A tyrosine on a target loop lay beneath the first helix of the starting binder, between a lysine-bearing stretch and a cluster of acidic side chains. Another loop offered a hydrophobic patch. The target was a DUF6429 domain-containing protein from Bacillota, and the binder a 64-residue minibinder. No binder was made or tested; all structures and binding effects were predictions.

Target sequence: MRNPNQAVEELTLILMYLTRYNETLIPGYPDDIRSLKGYSFSAINKLANDELIYQGKHPSKSKYISFSDEGIQRAQELLNEYNIADWKNGE

Starting binder: DEEDEEIEEIIARFLHGNRSRLKALSPSEQRAVVVDVYSILLAQTGNPRAEQIAEEAFDEFFNN

Here is the predicted structure of the unmutated complex.
Amino acid sequence: MRNPNQAVEELTLILMYLTRYNETLIPGYPDDIRSLKGYSFSAINKLANDELIYQGKHPSKSKYISFSDEGIQRAQELLNEYNIADWKNGE
Amino acid sequence: DEEDEEIEEIIARFLHGNRSRLKALSPSEQRAVVVDVYSILLAQTGNPRAEQIAEEAFDEFFNN
């Protein structure tokens, strides 16, 4: 059973994943996958320490995070575990 | 400086978002990506330090 802190961390990652957007960093390469930061600094810091997201060189100055490959994979696992549908391609 | 931080941040986010794909590349493919990335960043920003910043960041990434 999840404790409340674990739930906040997981729900924060889920929320950011479902509201993600693409941004081109280097033309010709896959877009950066970003999301606005969730409101819990402790959850964001934990997710960054786990290398699931990247907050930027100066975290206090960045309004968004970027997902790592591992962060995307973890979010997808959580969607499945929570029985939450992701957005459908081609819709 | 501010121009250098812009390039450093772009590269950091690129590396974080592409870790598995980049580490699966051959050394020659990795080299091609490094050259391609700093050439694009130089063209976009005009920062003459784009090559040095990219070489240092990618070298640290591939060797750690």

From the binder's first helix, Ala12, Arg13 and His16 rested on that tyrosine, target Tyr54. Binder Glu8 paired with target Lys57, and binder Arg19 with target Glu51 and Glu70. The second helix covered target Ile26 and Tyr29. A script chose each candidate's substitutions and applied them to the best design so far.

Candidate 1 carried Arg21→Lys/Gln44→Asp. Arg21 had leaned on target Pro30, while Gln44 had grazed target Leu25 and Pro27. The pair gave a predicted gain and was carried forward. The backbone of Lys21 hydrogen-bonded to target Asp69, and binder Val37 met target Tyr29 as binder Val33 and Leu41 lost their packing. Better anchoring of the first helix may have helped, though neither substitution was isolated.

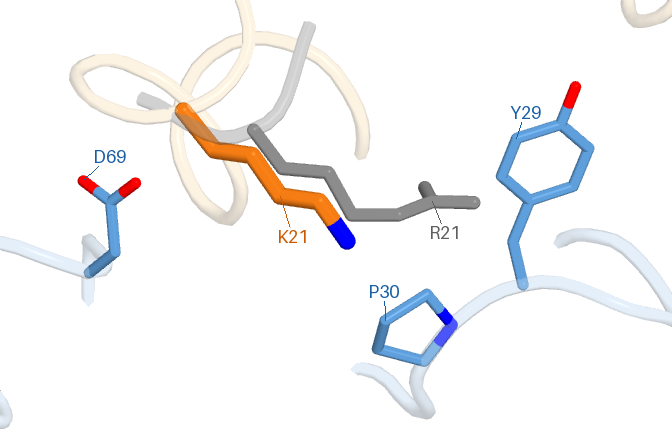
Arg21→Lys near target Pro30 and Asp69, with the old side chain gray, the new one orange and target residues blue. Each close-up shows one of several predicted models, with close polar atoms joined by dashes; some don't hold up in repeat predictions, and the text doesn't count them.

Candidate 2 combined Glu9→Asp/Gly17→Ala. Glu9 had touched target Gly56 and bonded to the backbone of target Lys57; Gly17 had shared a backbone hydrogen bond with target Asp69. Computed binding went down. Asp9 kept its bond but left Gly56, Ala17 lost the Asp69 bond, and binder Glu8 lost its salt bridge. Shorter reach or crowding by the added methyl could have been responsible.

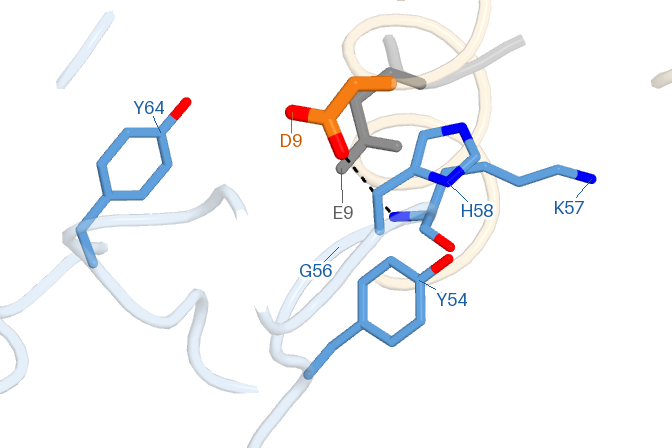
Glu9→Asp beside target Gly56 and Lys57.

In candidate 3, Arg19→Gly/Lys21→Val replaced the arginine bridging target Glu51 and Glu70 and the lysine whose backbone bonded to target Asp69. The ranking stayed about level, and the pair was not kept. Both the salt bridges and the bond at position 21 disappeared, while Gly19 retained a backbone bond to Asp69. Those bridges perhaps added little, as is common where water competes for charges.

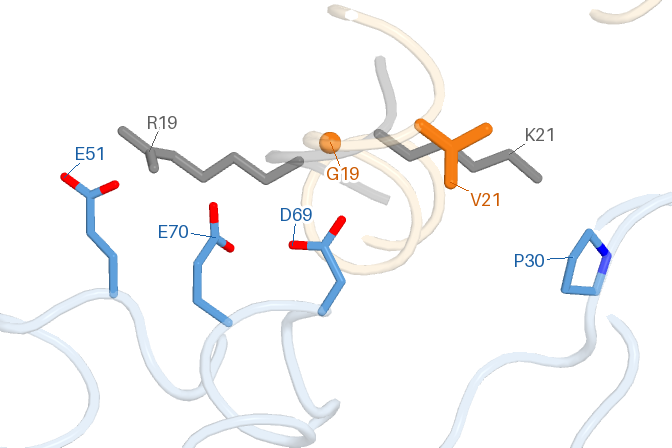
Arg19→Gly/Lys21→Val with target Glu51, Asp69 and Glu70.

Candidate 4 introduced Phe14→Leu/Gly17→Ala. The phenyl ring had lain against target Ile26 and Tyr29, with the glycine bonded to target Asp69. This design ranked far lower. Leu14 reached only Tyr29, and binder positions 17, 20 and 21 lost backbone bonds to Asp69. Since Ala17 also appeared in the milder loss of candidate 2, poorer coverage of the hydrophobic patch plausibly added to the cost.

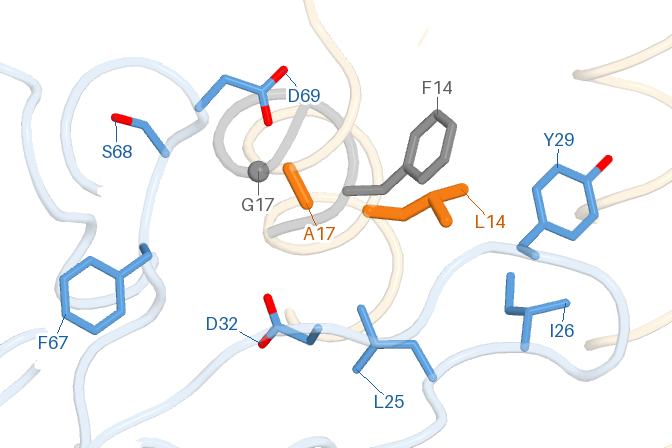
Phe14→Leu/Gly17→Ala among target Ile26, Tyr29 and Asp69.

Glu9→Ser/Arg13→Ala made up candidate 5. Glu9 had contacted target Gly56 and Lys57; Arg13 had lain across target Tyr54 and Tyr64 and hydrogen-bonded to target Ser62 and Ser66. A large predicted loss followed. Ser9 found no lasting partner, and Ala13 merely brushed the surface. Both were probably too short to replace the packing and polar contacts of the originals.

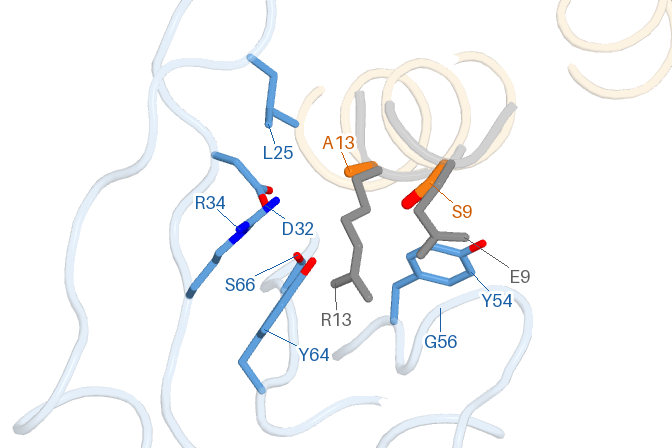
Glu9→Ser/Arg13→Ala facing target Tyr54, Gly56, Tyr64 and Ser66.

Candidate 6 paired Glu9→Thr/Val33→Ala, changing the glutamate at target Gly56 and Lys57 and a valine that skimmed target Tyr29. Computed binding fell sharply. Thr9 only grazed target Tyr64, Ala33 had no stable contact, and binder Glu8 lost its salt bridge. Threonine likely lacked the reach for the loop, though the smaller Ala33 might also have loosened the binder's fold.

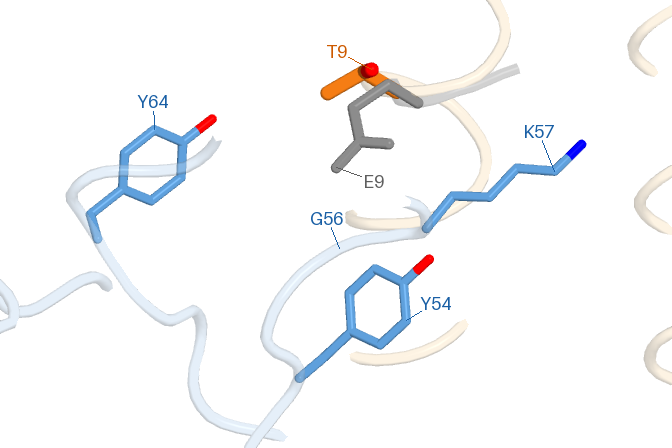
Glu9→Thr near target Gly56, Lys57 and Tyr64.

Candidate 7 carried His16→Lys/Asn18→Lys. His16 had rested on target Tyr54, and Asn18 had lightly touched target Pro30 and Asp69. It ranked worse. Lys16 kept Tyr54 and bonded to the Asp69 backbone, while Lys18 engaged Pro30. These contacts may not have offset the bonds lost from binder Arg13 to target Ser62 and from binder Gly17 and Lys21 to Asp69.

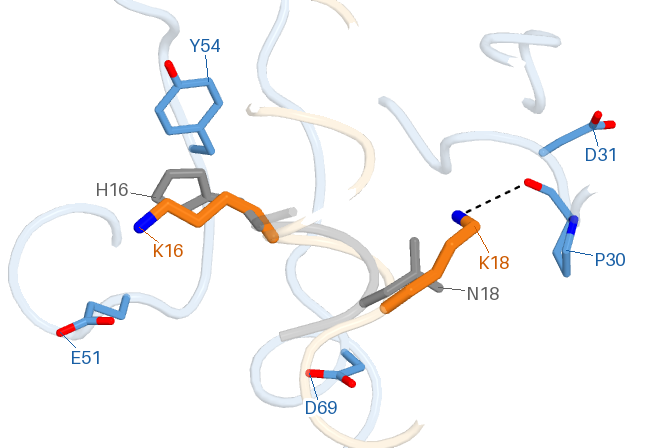
His16→Lys/Asn18→Lys with target Pro30, Tyr54 and Asp69.

For candidate 8, Glu8→Asp/Arg13→Gln altered the partner of target Lys57 and the arginine spanning target Tyr54, Tyr64, Ser62 and Ser66. It was predicted to bind more weakly. Asp8 preserved the salt bridge, and Gln13 stayed on Tyr54, bonding to target Arg34 and Tyr64. Removing a positive charge near Arg34 apparently did not make up for the missing serine bonds.

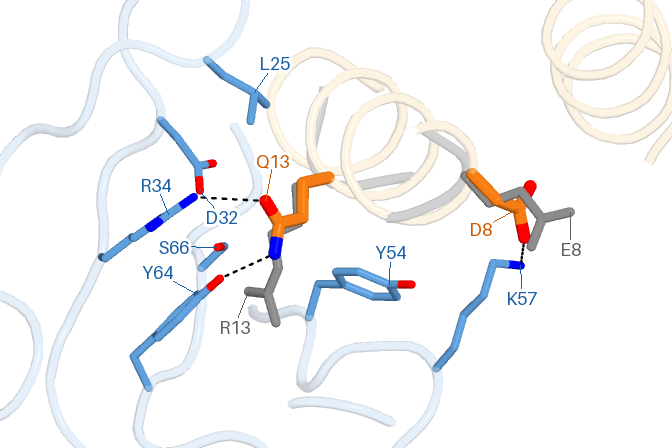
Glu8→Asp/Arg13→Gln beside target Arg34, Tyr54, Lys57 and Tyr64.

Candidate 9, Arg13→His/Val33→Met, changed the same arginine on the target's tyrosines and serines, plus the valine at the edge of target Tyr29. The result was a predicted loss. His13 held target Tyr54, Tyr64 and Ser66 but missed Ser62, Met33 settled against Tyr29, and binder Glu8 lost its salt bridge. Histidine seemed to reproduce arginine's packing without its full hydrogen-bonding reach.

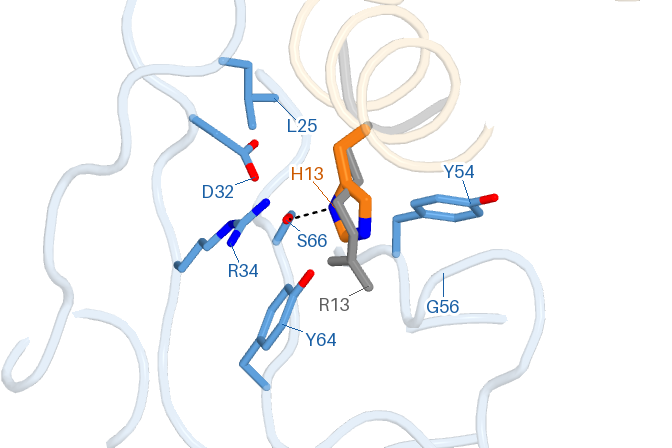
Arg13→His among target Tyr54, Tyr64 and Ser66.

Candidate 10 introduced Gly17→Ser/Arg19→Gln. Both old residues had bonded through their backbones to target Asp69, and Arg19 had also paired with target Glu51 and Glu70. The design ranked lower. Ser17 bonded to target Asp32 and the backbone of target Phe67, and Gln19 to Glu51. The run of backbone bonds to Asp69 dissolved, which probably outweighed a new salt bridge to it from binder Lys21.

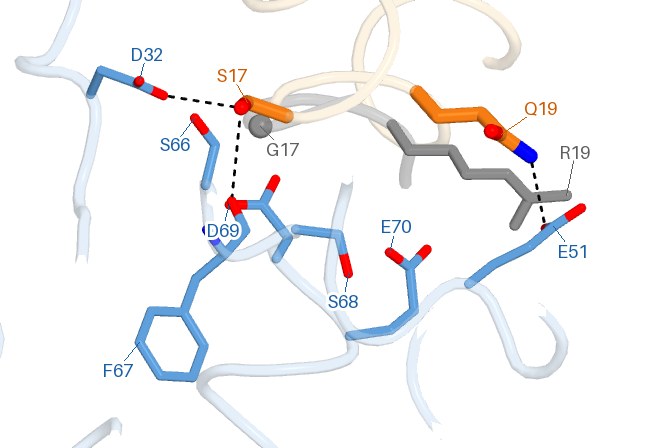
Gly17→Ser/Arg19→Gln near target Asp32, Glu51, Phe67 and Asp69.

In candidate 11, Gly17→Tyr/Ser20→Tyr replaced residues bonded to target Asp69, the serine also to target Glu70. Computed binding dropped steeply. Tyr17 reached target Pro30 and Asp69, and Tyr20 bonded to Glu70, but binder positions 17, 20 and 21 lost their backbone bonds to Asp69. The rings may have displaced the helix, since binder Glu8 and Ile10 also lost contacts.

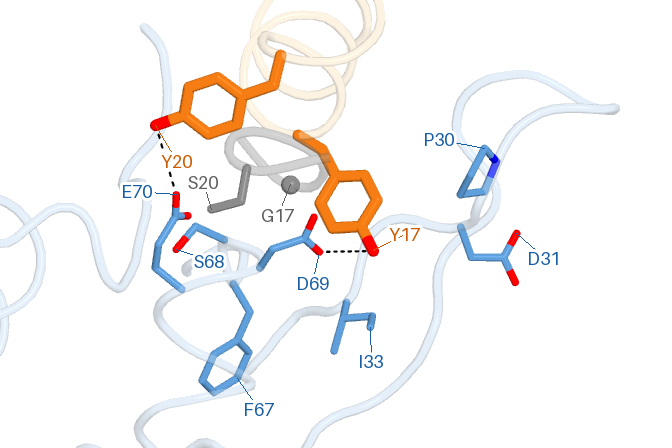
Gly17→Tyr/Ser20→Tyr with target Pro30, Asp69 and Glu70.

Candidate 12 placed Asp36→Glu/Val37→Pro in the second helix. Asp36 had both touched and hydrogen-bonded to target Tyr29, and Val37 had covered target Ile26 and Tyr29. It ranked worse. Only the packing at position 36 was lost, so the contacts explained little. Proline, which lacks the amide hydrogen used in a helix, may have strained the fold.

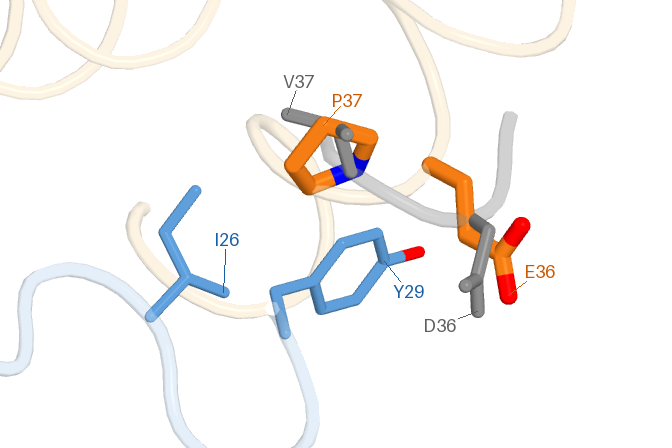
Asp36→Glu/Val37→Pro against target Ile26 and Tyr29.

Glu9→Ser/Ile40→Gln defined candidate 13. The glutamate had met target Gly56 and Lys57, and the isoleucine target Ile26. Computed binding declined. Ser9 again had no steady partner, while Gln40 left Ile26 and bonded to the backbone of target Pro27. Either lost contact could have mattered; the deeper loss in candidate 5, which shared Ser9, suggested that Ala13 was costlier than Gln40.

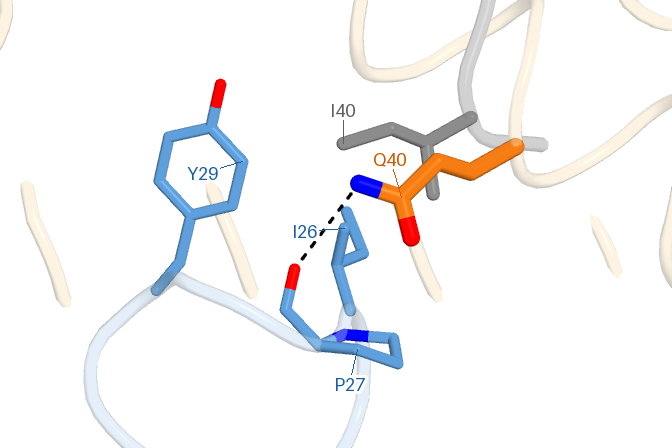
Ile40→Gln beside target Ile26 and Pro27.

Candidate 14 put Glu9→Phe/Ile40→Met at those same positions, which had faced target Gly56, Lys57 and Ile26. It ranked far worse. The binder could not be placed reliably on the target, leaving no contacts from which to explain the result.

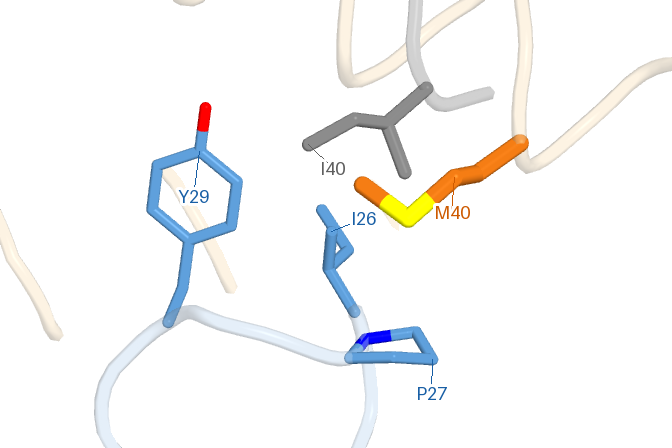
Ile40→Met with target Ile26, Pro27 and Tyr29.

Candidate 15 combined Glu8→Trp/Gly17→His, replacing the salt bridge partner of target Lys57 and the glycine bonded to target Asp69. The predicted loss was large. Trp8 lay against Lys57 with no charge to offer. His17 retained the Asp69 backbone bond and reached target Asp31 and Ile33. The missing charge pair, or strain from fitting a ring where glycine had been, may have been the cause.

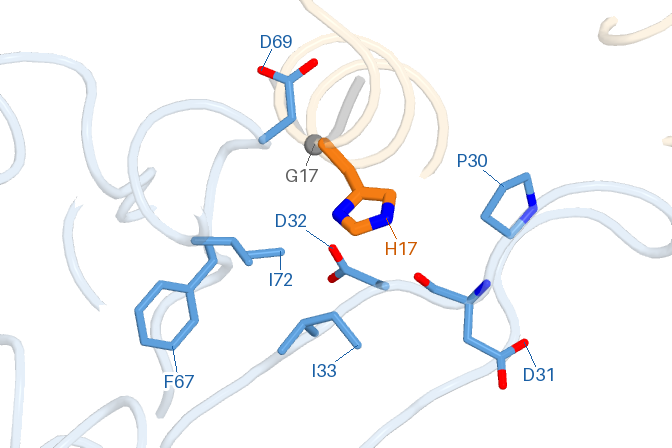
Gly17→His near target Asp31, Ile33 and Asp69.

Candidate 16 carried Asp1→Ser/Ala12→Leu. Asp1 had made no lasting contact, and Ala12 had sat on target Tyr54. This design was predicted to bind more tightly and was kept. Leu12 spanned target Tyr54 and Lys57, and binder Glu8 added packing against that lysine, although binder Glu9 lost its bond there. Ser1 stayed clear of the target, making leucine's larger nonpolar surface the likelier explanation, though it was never tried alone.

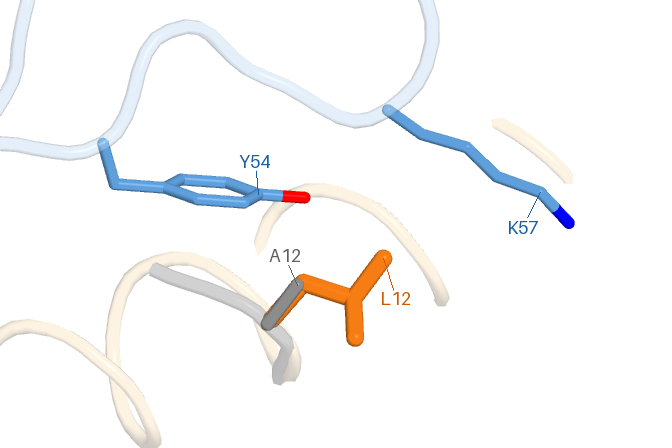
Ala12→Leu beside target Tyr54 and Lys57.

Candidate 16 was the best overall. With Asp1→Ser/Ala12→Leu/Arg21→Lys/Gln44→Asp, it ranked far higher than the start.

Final binder: SEEDEEIEEIILRFLHGNRSKLKALSPSEQRAVVVDVYSILLADTGNPRAEQIAEEAFDEFFNN

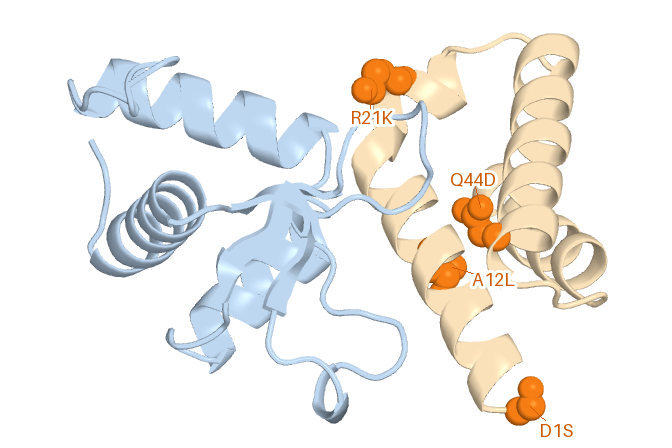
The final complex, with the target pale blue, the binder pale orange and side chains that differ from the start as orange spheres.

Because substitutions came in pairs, the preferences at single positions remained inferences. Around target Tyr54, the predictions favored a binder with a larger aliphatic residue such as Leu12, the long hydrogen-bonding Arg13, and His16. Near target Lys57 they favored an acid at position 8 and glutamate at 9, although the latter's contact did not persist in the final design. Over target Leu25, Ile26 and Tyr29 they favored nonpolar cover from binder Ile10, Phe14, Val37 and Ile40, with binder Asp36 bonding to the tyrosine.

At target Asp69, the predictions favored glycine at binder position 17 and backbone hydrogen bonds from positions 19 to 21, while the salt bridges of binder Arg19 appeared dispensable. They disfavored designs with any side chain tried at 17, shorter residues at 9, 13 or 14, proline at 37 or a polar residue at 40, even when new hydrogen bonds formed.